# Minibinder swaps against a group II intron maturase domain

The target was the group II intron maturase-specific domain-containing protein from Bacillota.

Target sequence: MSLLGVQQIGYGSVSNKAKKAMRQTIRDWRMNWRSNRTLEEIATKVNPVIRGWINYYGRFYKSEMHEVLKHMNRALVRWVQCKYKKLKRHQRCATHWLGKIAKRETKMFTHWQWGITPPTG

Starting binder: MSKEEKEIVEEAKELPAEFFSLQVKAAEKVKDLKPYKEFSEELQDFIYTFAKKAQELKEKGDFEELKKLIKESKKKLKELKKKLKKILKEENQ

Predicted complex (target, then binder):
Amino acid sequence: MSLLGVQQIGYGSVSNKAKKAMRQTIRDWRMNWRSNRTLEEIATKVNPVIRGWINYYGRFYKSEMHEVLKHMNRALVRWVQCKYKKLKRHQRCATHWLGKIAKRETKMFTHWQWGITPPTG
Amino acid sequence: MSKEEKEIVEEAKELPAEFFSLQVKAAEKVKDLKPYKEFSEELQDFIYTFAKKAQELKEKGDFEELKKLIKESKKKLKELKKKLKKILKEENQ
């Protein structure tokens, strides 16, 4: 995937417009995810989008993409809390639960493969 | 850079956002995973190629070729929009 290294137009930073659009996309996804979906179903839909972001922005704007993709992990944690009632009031436990899955199934999400995973504790 | 050259670079910077918006629309609306994955791969392959070529042309200062690349990419975007509409129409049959 990154064999040739994709250089980004406009060195310096990801435009504020682009960052805002990515964050809004993640928020919109979270508002539309249903608790009856699986993580794999979510990943299948979002991975092509996340792959595009990483391929376009990720080499030269790694720290900015890091922050955007941390937001993605937080959105997934909130979905986990909606799906599993025992975790509803336990964000830290839900985060660690998801982090254990990311360690076991790192290929499930593109940004997990890129190194942006929830903490395991 | 001249004013015209800055506008060409800015246009190239903003073009991927249109492709990403289309990708998001496909993710939201297409229910059948096979055509969704095929559509996504074509779009992503194009964006990857566009990003590489656009950066190389900017670094060389070849703004005429960058302008041509932008025009070709806008044609590709229209093609992908038509493909998405076709996929969604066939899903409703």

All structures and binding outcomes here were computed predictions, with no experiment behind them.

## Around target K45, P48 and Y56

The first candidate was Y36N, in the binder's second helix. Y36 had rested against target K45 and P48 and hydrogen-bonded to the K45 backbone. For this binder, the swap was predicted to hinder binding severely, and the starting design remained the incumbent. No reliable placement on the target emerged. Asparagine was probably too short to supply either the ring's surface or the hydroxyl's reach.

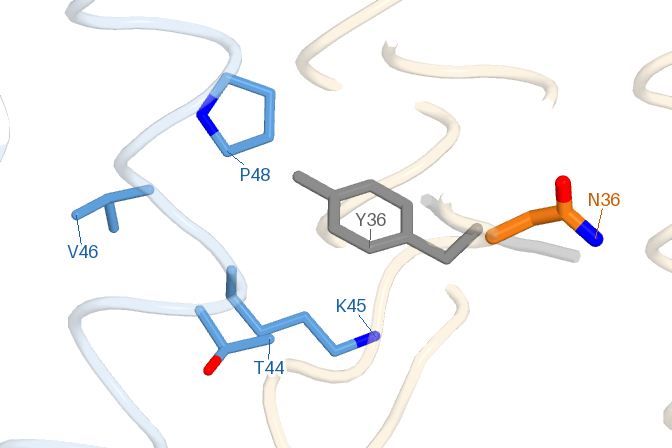
Y36N overlaid on the incumbent's pose near target K45 and P48, with the old side chain gray, the new one orange and target residues blue. In every panel, a dashed line is a polar contact in that particular model; the discussion ignores those that don't recur across predictions.

P16M changed a first-helix proline that touched target Y56. What it did, basically, was boost predicted binding by a wide margin, making this the incumbent. M16 kept the Y56 contact, and binder Q44 gained one with target P48. Flexible methionine may have fitted the ring better, and removing proline may have steadied the helix.

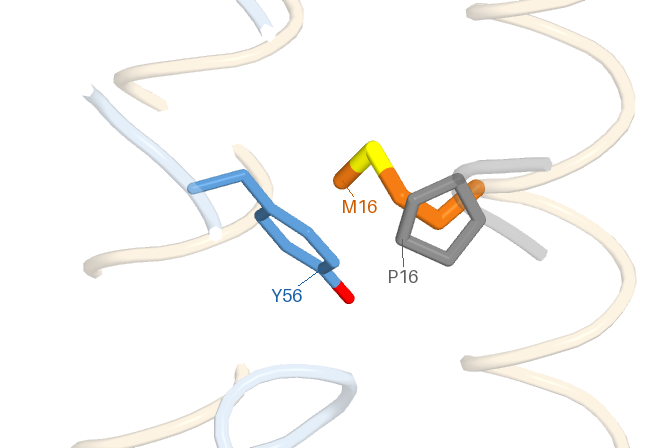
P16M beside target Y56.

Q23E+S40E altered both binder helices, where Q23 met target P48 and V49 and S40 met P48. The pair was expected to make the design bind much worse and was dropped. The complex could not be modeled with confidence. Two carboxylates beside a nonpolar patch would be costly to bury, though neither was tested alone.

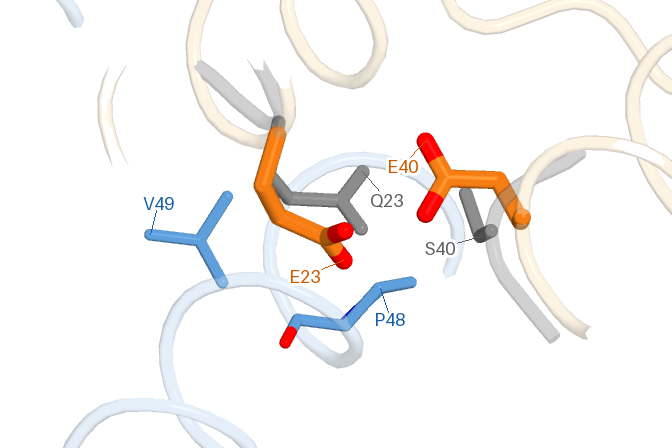
Q23E+S40E overlaid on the incumbent's pose near target P48 and V49.

In A12M+L33T, binder A12 had only grazed target I9, while L33, in the second helix, lay against target T44 and K45. The modeling suggested that the pair, versus the incumbent, greatly loosened binding, so it was set aside. No dependable pose was found. Threonine may have covered too little of the K45 side chain, or methionine may have crowded its surroundings.

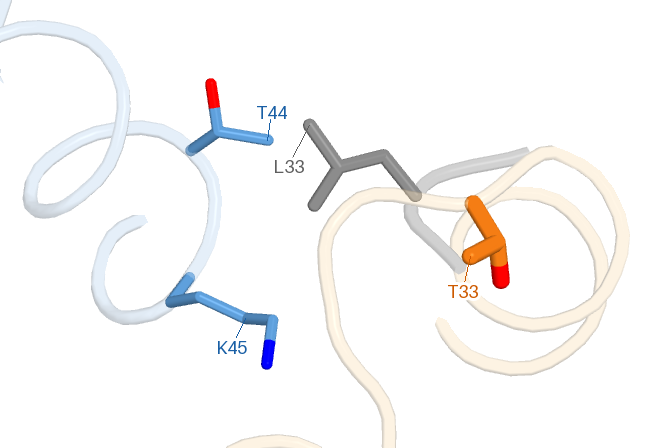
L33T overlaid on the incumbent's pose near target T44 and K45.

A51L+Q55E lay further along the binder's second helix. A51 had touched target Y56, while Q55 touched target Q8 and hydrogen-bonded to the backbone of Q7, Q8 and I9. For this binder, the pair was predicted to help binding, and both swaps were kept. L51 stayed on Y56, E55 leaned on I9 without those hydrogen bonds, and binder D45 formed a salt bridge with target R51. Leucine plausibly covered more of the ring, but its share of the gain was not isolated.

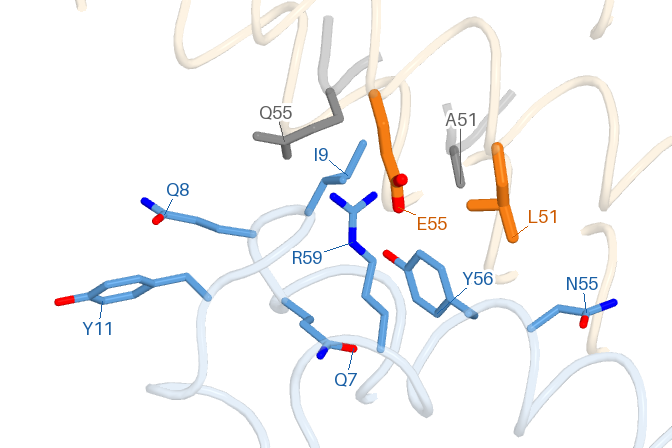
A51L+Q55E with target Q7, Q8, I9 and Y56.

Q23R+L33V replaced the binder glutamine over target P48 and V49 and the leucine on target T44 and K45. Their computed effect was to reduce binding sharply, and neither was retained. The binder's position became uncertain. Arginine brought bulk and charge to a nonpolar patch, while valine was shorter than leucine and less suited to a helix; either could have mattered.

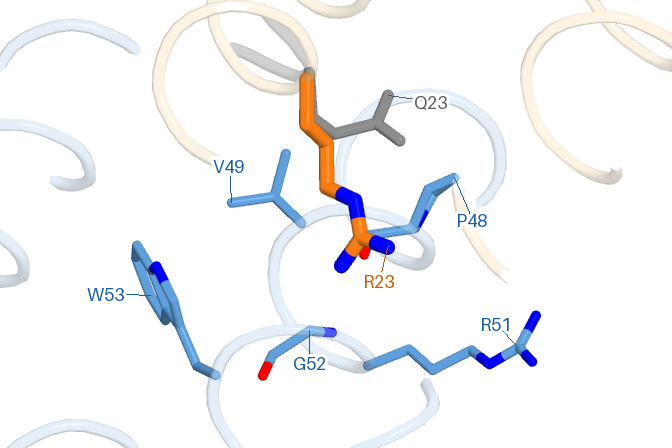
Q23R overlaid on the incumbent's pose near target P48, V49 and R51.

M16K+Q23L changed the binder's contacts with target Y56 and with P48 and V49, respectively. The prediction had this candidate binding much worse, so the incumbent stood. Both residues kept their partners, and K16 added a hydrogen bond to Y56. However, the pose shifted: binder Q44 lost its hydrogen bond to the target G52 backbone, the salt bridge to target R51 broke, and binder E28 approached the like-charged target D28. These changes may have outweighed the new bond.

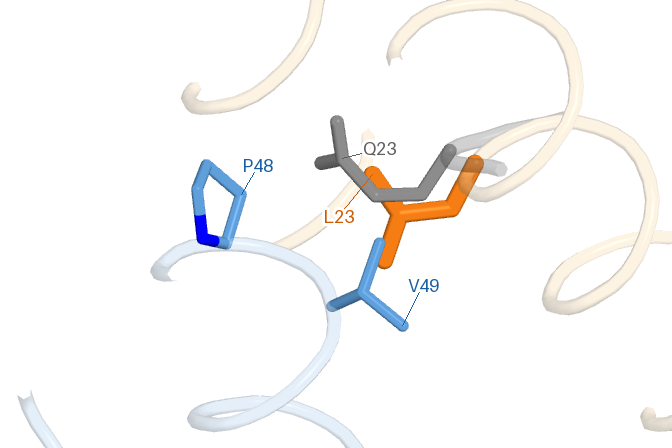
Q23L beside target P48 and V49.

K13Q+Y36K+Q44R spanned the interface. Binder K13 had touched target Q7 and Q8, and Y36 had held K45 and P48. Binder Q44 had touched target P48 and R51 and hydrogen-bonded to the P48 and G52 backbone. Modeling suggested that the trio loosened binding drastically, and it was discarded. No trustworthy complex resulted. Losing the tyrosine had been damaging by itself, and the new positive charges may also have been repelled by target K45 and R51.

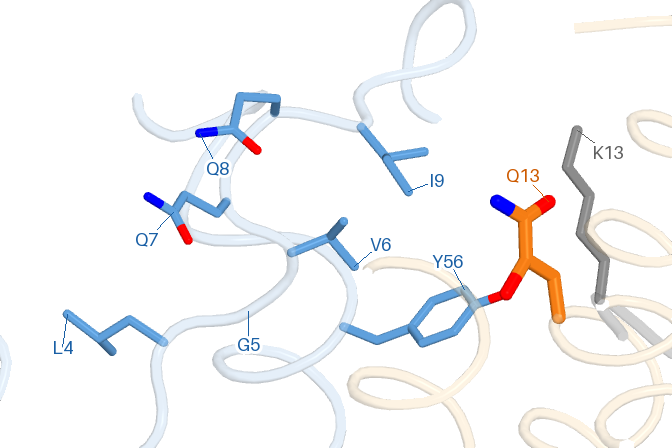
K13Q near target Q7, Q8 and I9.

## The margins of the binder's first helix

E10Y replaced a binder glutamate with no lasting target contact. For this binder, it was predicted to be binding-neutral and was not adopted. Y10 found no steady partner either, so its ring presumably had nothing to bury against.

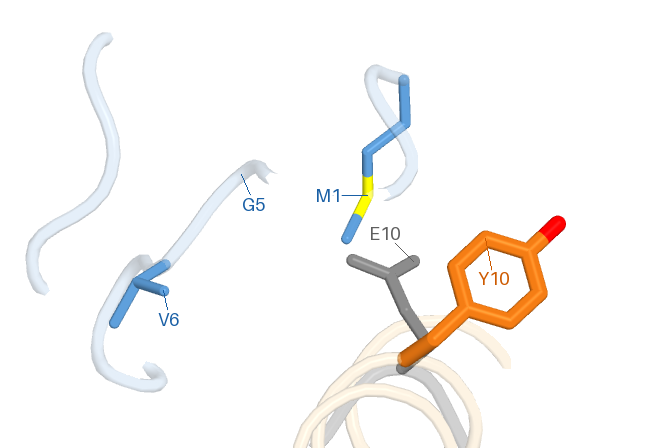
E10Y with target M1, G5 and V6.

K6R changed another binder residue that stood clear of the target. In the model, it basically left binding as it was, and the incumbent stayed. R6 also stood clear, as might be expected of a conservative swap outside the interface. Binder E55 lost its contact with target I9 at little apparent cost.

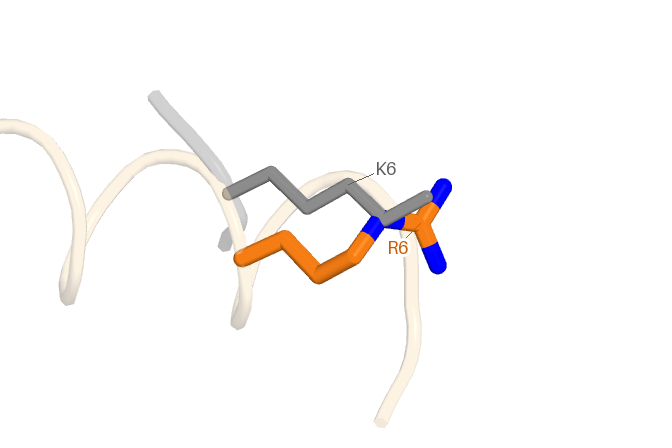
K6R, with no target residue close enough to draw.

E28L, late in the binder's first helix, replaced a glutamate that had no consistent target partner. It was expected to make the design bind far worse and was rejected. L28 reached target W29, and binder L33 traded target T44 for E41. The salt bridge to target R51 and the contact with I9 disappeared. The new hydrophobic contact may have come at the expense of others, though the contacts did not fully explain so large a drop.

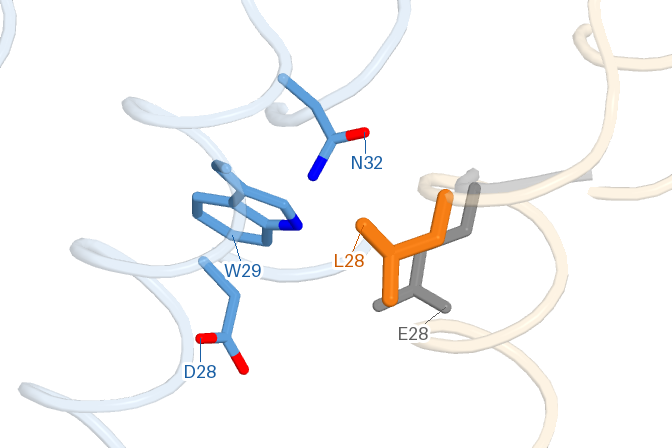
E28L near target D28, W29 and N32.

## Along the target's K45 to Y57 helix

Y36W+E55T replaced the binder tyrosine on target K45 and P48 and the glutamate on target I9. The modeled complex suggested much looser binding than the incumbent's, and the pair was dropped. W36 still touched K45 and P48, but its hydrogen bond moved from the K45 backbone to that of T44. T55 touched target Q8 and bonded to the I9 backbone. Meanwhile, the binder lost V24's contact with target V49, the hydrogen bond to G52 and the salt bridge to R51. The larger ring may have disturbed the fit, although threonine could have contributed.

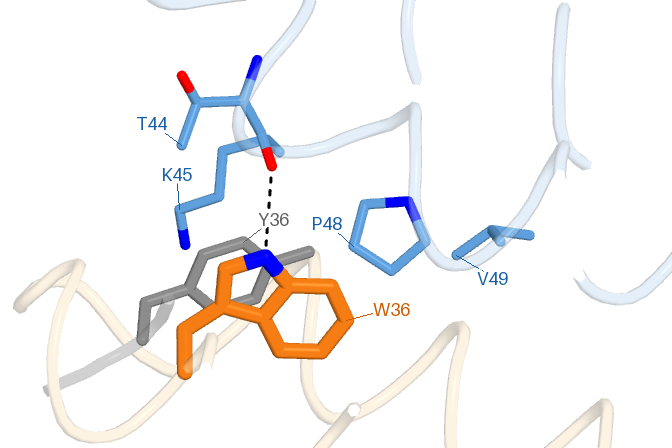
Y36W with target T44, K45, P48 and V49.

In F20L+Q44E+Y48N, binder F20 had covered target G52 and Y56, and Y48 had touched target N55. Binder Q44 had touched target P48 and R51 and bonded to the P48 and G52 backbone. For this binder, the trio was predicted to help binding, and it became the incumbent. In a shifted pose, L20 kept G52 and Y56, N48 hydrogen-bonded to N55, and E44 took over the R51 salt bridge from binder D45. Binder E28 also moved close to target D28. Better polar pairing was a plausible benefit, but no single swap could be credited.

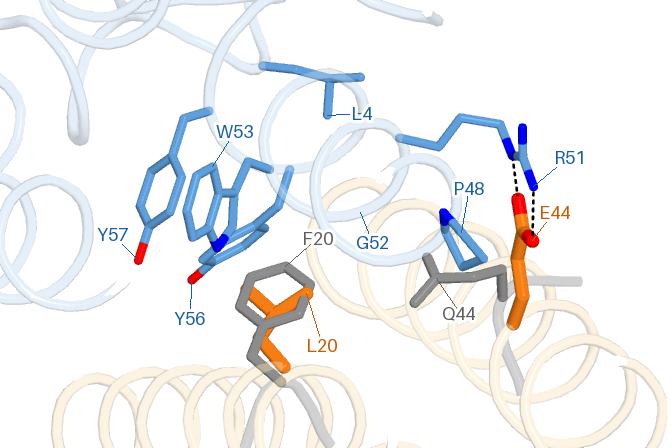
F20L+Q44E near target R51, G52, Y56 and Y57.

M16V+E28R+Y36T changed binder M16 on target Y56, E28 by target D28 and W29, and Y36 on target K45 and P48. What the trio did was cut predicted binding steeply, so none was carried forward. The model gave no convincing arrangement. Arginine might have complemented D28, but any benefit was hidden, perhaps by the loss of the tyrosine.

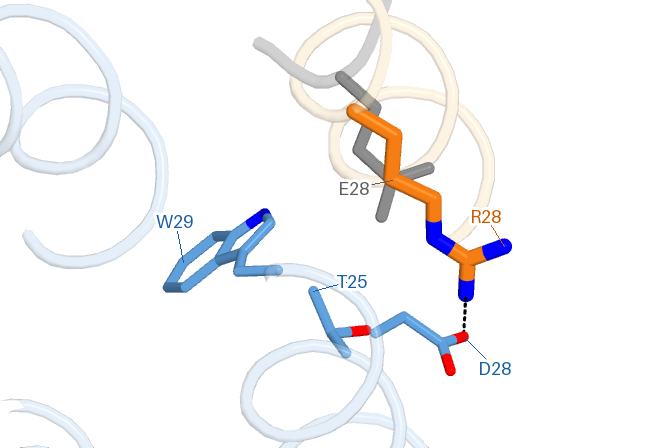
E28R near target T25, D28 and W29.

Q23I+Y36A+L51M replaced binder residues touching target V49, K45 and P48, and Y56, respectively. The candidate was expected to bind much worse and was set aside. Its docking was again unresolved. Alanine removed both the ring and the hydroxyl at position 36, a likely cause that left the other swaps hard to judge.

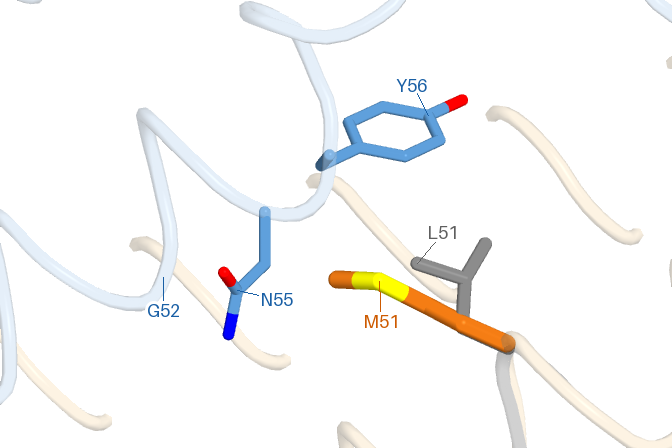
L51M overlaid on the incumbent's pose near target G52, N55 and Y56.

## The target's N-terminus, W29 and the central patch

K13Q+A17E+A27S lay along the binder's first helix. K13 had touched target Q8, A17 had no steady partner, and A27 made a backbone hydrogen bond to target K45. The modeled complex suggested that the trio tightened binding, and it replaced the incumbent. Q13 lay against target L3 and bonded to its backbone, with binder A12 and L51 also meeting L3. E17 just brushed target Y56 and Y57. S27 kept the K45 bond and both touched and hydrogen-bonded to target W29, while binder Q23 lost target V49. The gain may have come from either end of the interface. K13Q's presence in an earlier, much poorer candidate showed the risk of judging a swap by its companions.

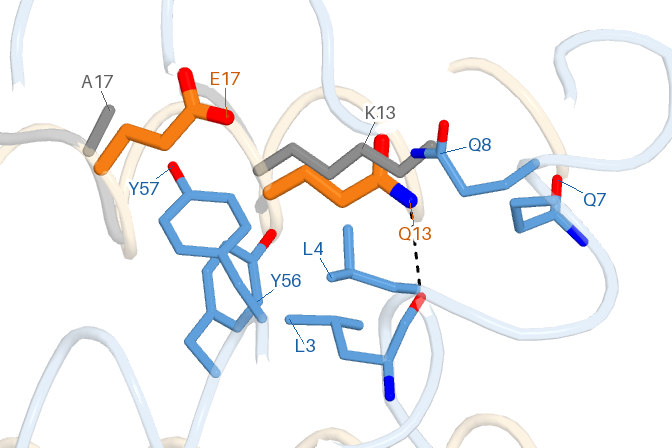
K13Q+A17E near target L3, Q8, Y56 and Y57.

In E17K+E28I+E55D, binder E17 had skimmed target Y56 and Y57, and E28 sat near target D28. Binder E55 had touched target S2 and L3 and bonded to the L3 backbone. For this binder, the trio was computed to be binding-neutral and was not kept. K17 grazed Y56, I28 touched D28, and D55 bonded to the target G10 backbone. Binder A12 and Q13 let go of L3. Relief of charge repulsion may have offset those losses. Unlike the earlier leucine, a hydrophobic residue at 28 was tolerated in this setting.

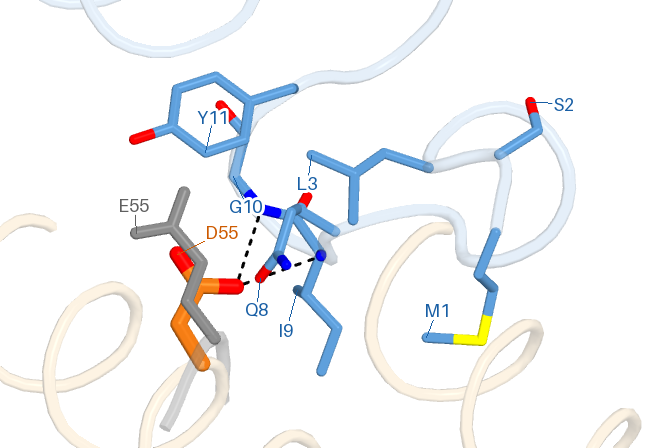
E55D with target S2, L3 and G10.

F19L+S40A+E44Q changed binder F19, which had no regular target contact, S40 on target P48, and E44, salt-bridged to target R51. Together they basically left predicted binding as it was, and the incumbent held. L19 stayed out of contact, A40 kept P48, and Q44 touched P48 and R51 without the salt bridge. Binder Q23 regained target P48 and V49. The added packing may have compensated for the lost charge pair.

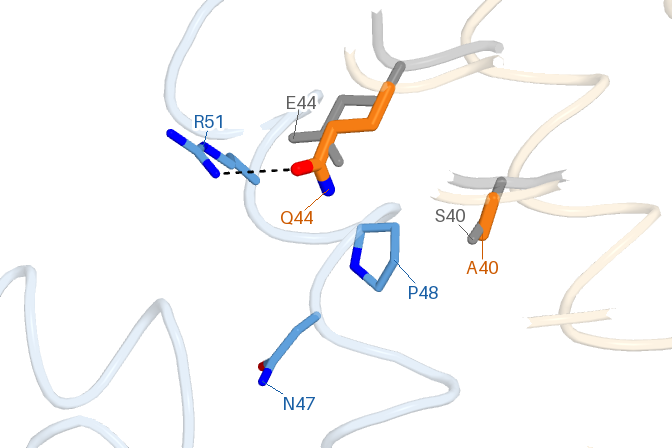
S40A+E44Q near target N47, P48 and R51.

L20V shortened the binder side chain lying over target G52, Y56 and Y57. It was predicted to make the design bind far worse and was rejected. No credible pose remained. Phenylalanine and leucine had both served here, so valine probably lacked the reach to fill the space over the glycine.

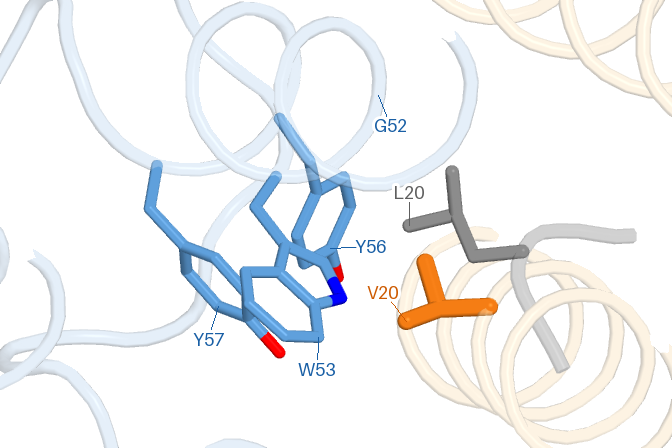
L20V overlaid on the incumbent's pose near target G52, W53, Y56 and Y57.

## What the predictions favored

The best design came from the K13Q+A17E+A27S candidate and also carried P16M, A51L+Q55E and F20L+Q44E+Y48N. Its interface was modeled with confidence, and its predicted binding was far better than the starting binder's.

Final binder: MSKEEKEIVEEAQELMEEFLSLQVKASEKVKDLKPYKEFSEELEDFINTFLKKAEELKEKGDFEELKKLIKESKKKLKELKKKLKKILKEENQ

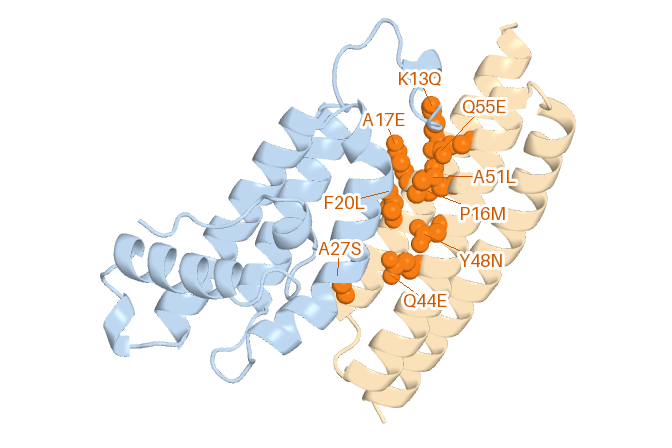
The final complex, with the target pale blue, the binder pale orange and side chains that differ from the start as orange spheres.

The predictions favored substantial hydrophobic side chains around target G52, Y56 and Y57: methionine at binder position 16, leucine or phenylalanine at 20, and leucine at 51. At target K45, they favored binder Y36, offering both a ring and a backbone-directed hydroxyl, alongside L33. Every candidate that replaced binder Y36, L33 or Q23 fared much worse, although only Y36 was changed alone.

Near target P48, small serine or alanine suited binder position 40, and either glutamate or glutamine at 44 suited target R51. At the ends, the best model paired binder S27 with target W29 and gathered binder A12, Q13, L51 and E55 around target L3, though those contacts appeared dispensable in part. Swaps at binder positions 6 and 10 offered nothing.

The predictions argued against valine at binder position 20, against leucine at 28 and, less directly, against charged residues at 23 or 40. Above all, they argued against giving up Y36.